# Nanobody design against an acyl-CoA dehydrogenase domain protein

The target is an acyl-CoA dehydrogenase domain protein from Alphaproteobacteria.

Target sequence: MVDAELSGVRRTGYRTQDGLRAASVSLTDVRLSSDALVGSAGAAFPLIEEVAHQGIAAVCAEMVGAMEEMHEQTVEYLKTRVQFGATLSKFQVLQHRAVDMLMAVEQARSMAMFATMMLGEKGSAERRRAMSAAKIQVGRSSRFVGQQAIQLHGGIGMTMDCKIGHYFKHATLLDLQFGGADLHLQELAEMGGLTPRVLPLPE

Starting nanobody, numbered sequentially along its chain: QVQLVESGGGLVQVGGSLRLSCVVSGSPFVIYAAGWYRQAPGKRREMVADILTRGRTFYAGSVKGRFTISRDNAKKTSYLQMNNVKPEDTGVYYCRLGPLNPYWGQGTQVTVSS

Folding the sequences together gives this model.
């Protein structure tokens, strides 16, 4: 544990696109008593990795929540918006697109639950594969759901007054945390692992 | 490699019944929504039925009440029960996994004769 007010700690604060606070932190010659030590000396990476995996599972769950909101509001919009002489919900092509969004949400939910379950996996390689697979799949679902939601709302879907744009920006920024899809694809390939199109579960 | 193998297609009389099966290998079937699509000659491939991971089902209006989609996760199989078939149900039936980069079967022919 490092006190932010200690000599050699530098913070550069900034805001993310969703208005949250973030910072870059630099540590130079920071001196601490033994009381500041968390865990065993020289064995920080397993602890850091375990915390990062918990973060990935939490981010995936929050992204699923955002996708659920985007899908729900899109369905409500289709039921109330009148175009071409009827509510948009009357057109089978739009009904099918809304069902495709729901399928992507359900698939992402399954992967988020899988990631949470795998937090208890003692095998670090199996846990890493699960976290990367979940992050890739949840990220891809989030992009699909968000793009469909905006497209189905038409021009208003990108305005600051539309909740869809807020949820999509939020999910997009969450997807950047703990590495994006490209990073996790690279990690799976380096582990001799699974292609992102086929996400493994224990049989 | 993910494989989807349809079976159960063939010739069926108007008003009859047919059951299509899609066996999936090389994939954790349980995390994917499953679906059945069909394509008549000269027409676009259209959705027939979808079943989500938790069992919710959706049907095209033209088959609702006549067709039933189901899944058996232990056997990694989806089914399409086609009852009271009509001539317009004729076509190639494809099984599908997922909406994102979907996996497709080779298709099985269903022909409804009078």

All structures and effects described here come from computation, and none has been measured in the laboratory.

## The CDR3 tip and the CDR2 contacts

Step 1 makes the swap N101S in the binder's CDR3, and predicted binding is essentially unchanged. The asparagine only grazes target R140, and the serine only grazes target R197. Neither small polar side chain appears to contribute much, so the starting design remains the parent sequence.

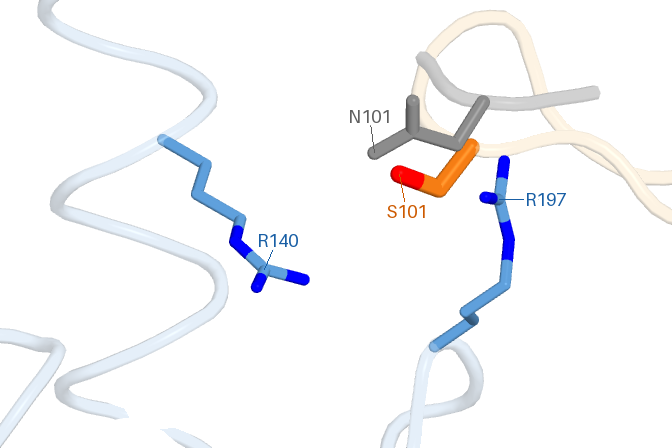
N101S near target R140 and R197, with the old side chain in gray, the new one in orange and target residues in blue. Only one of the repeated predictions is pictured each time, with dashes for its possible hydrogen bonds; the description keeps to bonds found in a majority of the models.

Step 2 combines L52W in CDR2 with P99K in CDR3, and predicted binding is much weaker. In the parent sequence, L52 rests on target L102, M103 and E106, while P99 lies against target M103 and A104. The variant cannot be placed reliably. A bulky indole may crowd the first site, or a charge may suit the second, nonpolar site poorly. Both swaps are dropped.

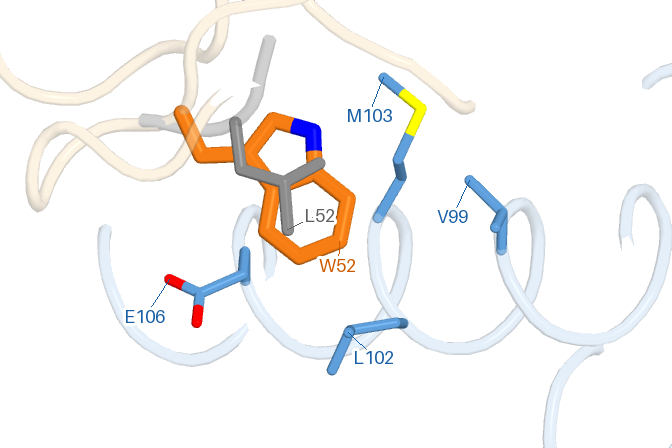
L52W with target V99, L102, M103 and E106.

In step 3, G26I and L52I together give weaker predicted binding and are set aside. Binder G26, in CDR1, has no lasting contact with the target, whereas L52 sits on the target helix at L102, M103 and E106. Both swaps introduce branching close to the backbone, but with no dependable model of the complex, the cause stays open.

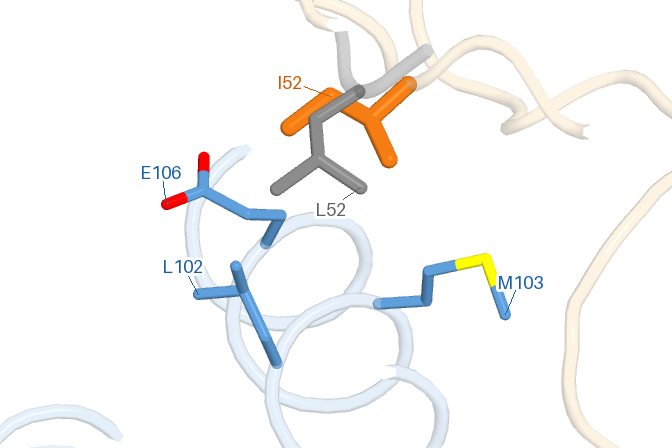
L52I beside target L102, M103 and E106.

Predicted binding is far weaker in step 4, which pairs D50S in CDR2 with L100K in CDR3. Binder D50 touches target M103 and lies near the like charge of target D100. Binder L100 nestles against target R140, S141 and F144. The variant's placement is uncertain, though a lysine beside that arginine and phenylalanine could plausibly cost more than removing the acid saves. Neither swap is kept.

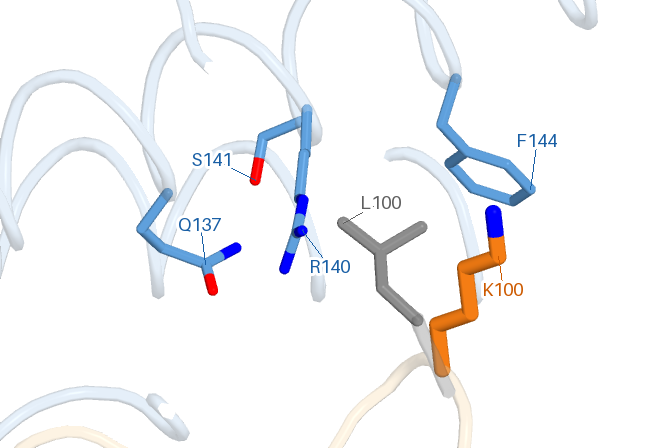
L100K with target Q137, R140, S141 and F144.

## CDR3 and its neighbours around target F144

Step 5 introduces I31L in CDR1 and L100P in CDR3, and predicted binding is stronger. Binder L31 keeps the isoleucine's contacts with target M111 and L201 but lets go of S110. Binder P100 retains target R140, S141 and F144 and adds A104, while the adjacent binder P99 trades target A104 for F144. Proline offers a compact nonpolar surface and may steady the loop, although the gain cannot be assigned to either swap. Both enter the parent sequence.

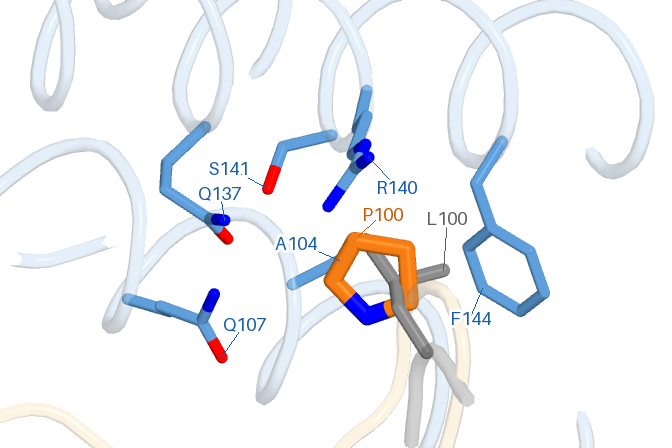
L100P among target A104, Q107, Q137, R140, S141 and F144.

With D50T and G98N, step 6 leaves predicted binding much weaker, and the pair is discarded. Binder D50 lies on target M103, and G98 in CDR3 just brushes target M103 and Q107. No trustworthy arrangement emerges for the variant. The glycine may provide room or a backbone shape that asparagine cannot. However, this is also the second setback involving a replacement of D50, so that acid may matter despite its nearness to target D100.

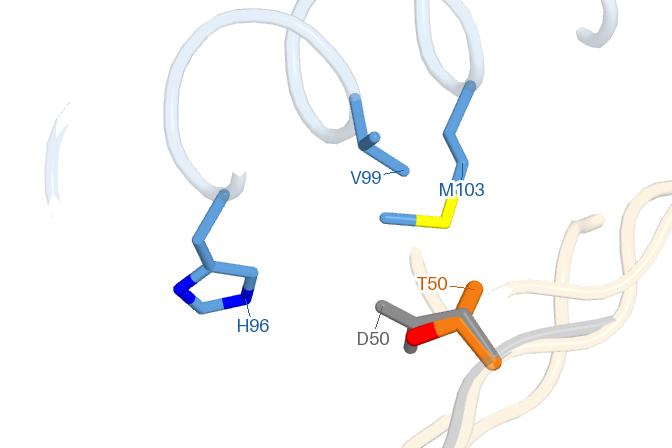
D50T, laid onto the earlier design's pose, with target H96, V99 and M103.

Step 7 tries R54K in CDR2 with N101L in CDR3, and predicted binding stays about level. Binder R54 sits near the like charge of target R109, while the lysine makes no persistent contact. Binder L101 settles against target R140 and R197, where asparagine only skimmed R140. Less repulsion and more packing bring no net benefit here, and the parent sequence stands.

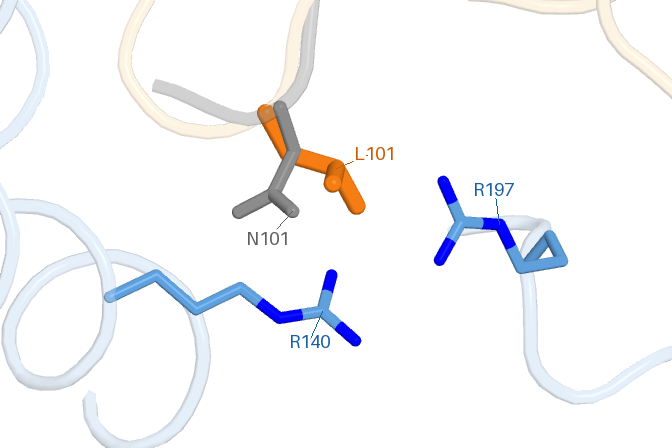
N101L with target R140 and R197.

The single swap P99Y in step 8 makes predicted binding stronger. The proline touches target D100, M103 and F144. Tyrosine keeps these contacts, reaches target A104, and forms a hydrogen bond to target D100 and a backbone hydrogen bond with Q137. The binder also shifts, so that its L31 meets target F114 and gains backbone hydrogen bonds with Q107 and S110.

The shift costs the salt bridge from binder R96 to target D100, along with the contacts of binder M47 with target H96 and binder P100 with target A104. The aromatic ring probably fills this largely nonpolar site well enough to outweigh those losses. Y99 is carried forward.

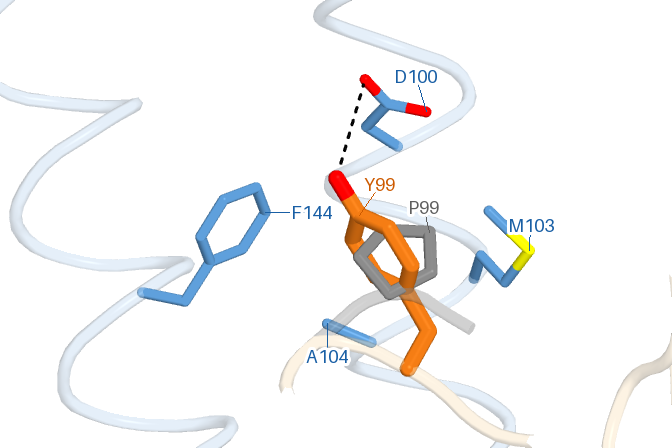
P99Y with target D100, M103, A104 and F144.

## The loops along the target's Q107 helix

Step 9 pairs Y32R in CDR1 with P102V in CDR3, and predicted binding becomes far weaker. Binder Y32 lies against target Q107, and binder P102 makes only glancing contact with target L199. The variant has no reliable docked structure. Losing either the aromatic surface or the proline's restraint on the loop could be responsible, and neither swap stays.

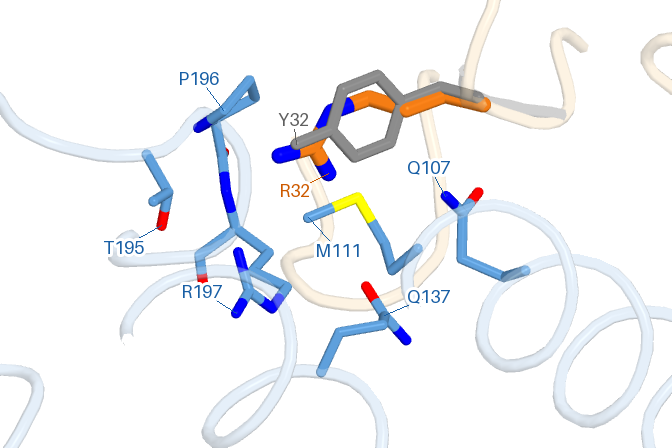
Y32R, laid onto the earlier design's pose, with target Q107, M111, Q137 and T195 to R197.

Y32R returns in step 10 alongside P28M, also in CDR1, and predicted binding is weaker. The arginine still touches target Q107, and the methionine reaches target F114 where proline had no stable contact. Binder M47 also regains target H96. However, binder L31 loses its backbone hydrogen bond with target S110, Y99 leaves target A104, and binder Y103 loses its hydrogen bond to the backbone of target T195. The pair is rejected. Arginine at 32 is the shared suspect in steps 9 and 10, though neither isolates it.

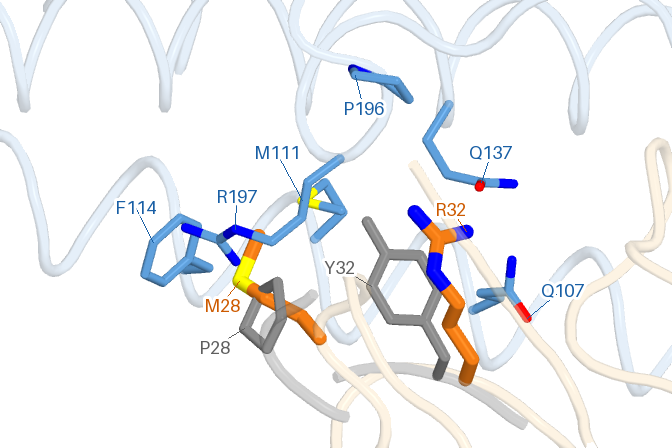
Y32R and P28M with target Q107, M111, F114, Q137, P196 and R197.

Step 11, combining L52I and Y99F, makes little difference to predicted binding and is not adopted. Binder I52 keeps target E106 but loses L102. Binder F99 gives up the hydrogen bond to target D100 while preserving the ring's packing and the backbone bond with Q137. Contacts from binder A33 to target M103 and binder Y103 to target T195 also disappear. This suggests that the ring at 99 matters more than its hydroxyl, and that L52I alone may not explain step 3.

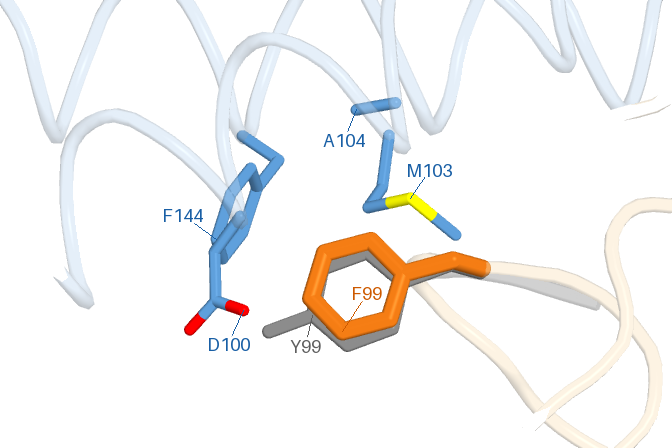
Y99F with target D100, M103, A104 and F144.

For L31H and T53F in step 12, predicted binding is much weaker. Histidine keeps the leucine's packing on target M111 and F114, but a hydrogen bond to S110 replaces the backbone bonds with Q107 and S110. In CDR2, F53 presses on target E106 and S110, which threonine scarcely reached. Binder Y99 gains a backbone bond with target Q107, while A33 loses target M103, L52 loses target L102, and D50 moves away from target D100. A polar ring on a hydrophobic patch, or extra bulk at 53, may disturb the fit. Both swaps are left behind.

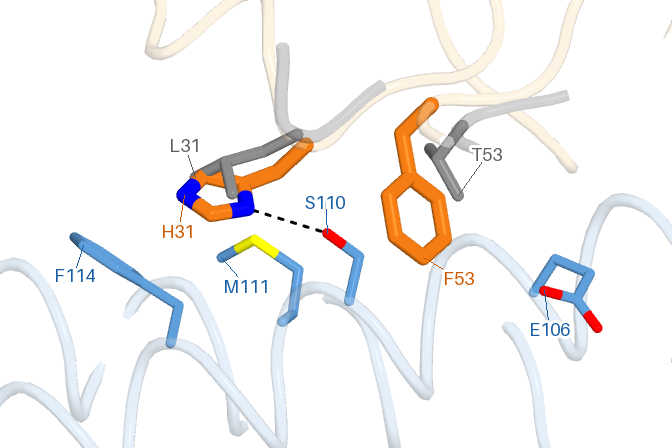
L31H and T53F with target E106, S110, M111 and F114.

Step 13 brings P28L and F58I, with no clear change in predicted binding. Binder L28 gains target F114, while I58 in CDR2 keeps target V99 but loses the phenylalanine's contact with L102. Binder A33 and R96 both come away from target M103, and binder D50 from target D100. Gains and losses may cancel, and the parent sequence is retained.

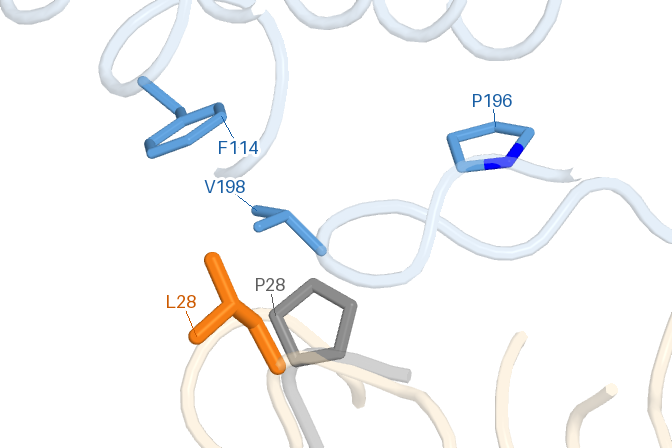
P28L near target F114, P196 and V198.

In step 14, the CDR1 swaps S27P and A33L yield stronger predicted binding. Neither serine nor proline at 27 holds a contact with the target. Binder L33 keeps the alanine's packing on target M103 and its backbone hydrogen bond with Q107, and now packs against Q107 too. As the binder repositions, its D50 leaves the like charge of target D100, L52 loses target L102, and P100 loses target R140. Leucine may fill space against the helix while proline shapes the loop, but their shares are unknown. Both join the parent sequence.

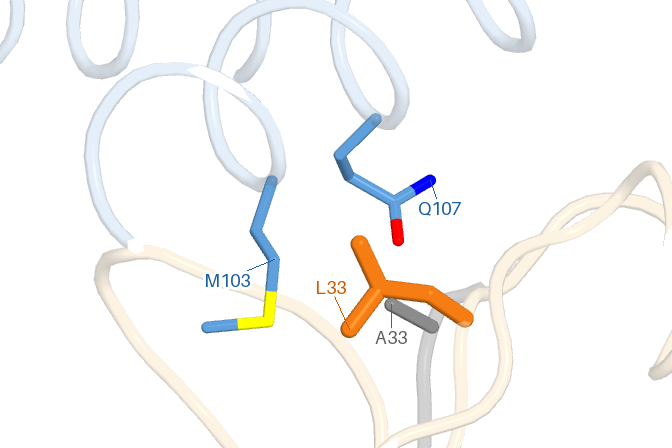
A33L with target M103 and Q107.

Step 15 makes P27E alone, and predicted binding is far weaker, so proline stays. The proline has no regular target contact, and the glutamate only brushes target R140 and L194 as the binder shifts. These contacts do not explain the loss, which may instead reflect a change in the shape of CDR1.

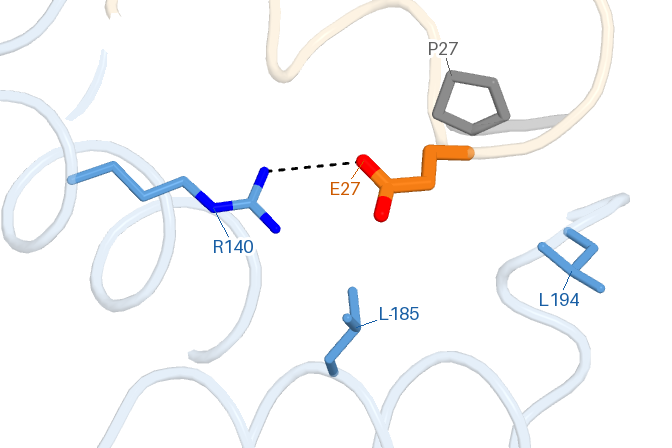
P27E, with the old binder laid onto the new pose, near target R140, L185 and L194.

## The whole interface

The best design comes from step 14 and carries S27P, I31L, A33L, P99Y and L100P. Its interface is modelled with confidence, and its predicted binding is far stronger than that of the starting nanobody.

Final sequence: QVQLVESGGGLVQVGGSLRLSCVVSGPPFVLYLAGWYRQAPGKRREMVADILTRGRTFYAGSVKGRFTISRDNAKKTSYLQMNNVKPEDTGVYYCRLGYPNPYWGQGTQVTVSS

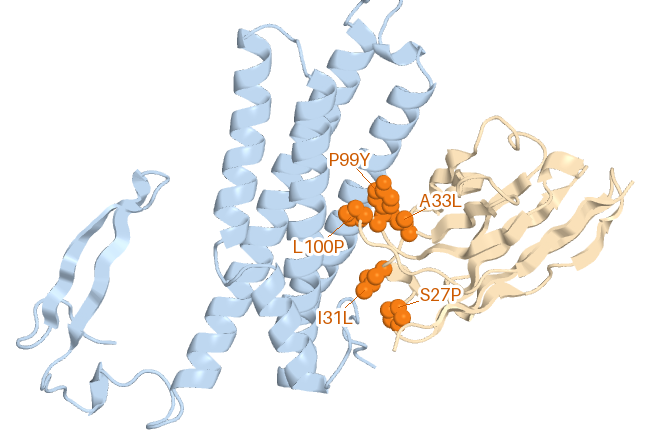
The final complex, with the target in pale blue, the binder in pale orange and side chains that differ from the start as orange spheres.

The predictions favor nonpolar packing along the target helix from V99 to F114, anchored by backbone hydrogen bonds. In CDR1, that means leucine at 31 against target M111 and F114, tyrosine at 32 against Q107, and leucine at 33 against M103 and Q107. In CDR3, they favor an aromatic ring at 99 against target D100, M103, A104 and F144, followed by a compact proline at 100 against S141 and F144. Proline at 27 is preferred to glutamate even without a direct contact.

In CDR2, binder D50 rests on target M103, F58 on V99 and L102, and L52 on E106, which also forms a salt bridge with binder R54. Binder positions 28, 54, 58 and 101 appear more tolerant of change.

Glutamate at binder position 27 is the clearest thing to avoid. Paired swaps also caution against positive charges at 32, 99 and 100, histidine at 31, large aromatics at 52 and 53, and replacing D50, G98 or P102. Extra contacts at the edge, on target F114 or R197, bring no predicted gain in the combinations tried, so the fit around target M103, Q107 and F144 deserves priority.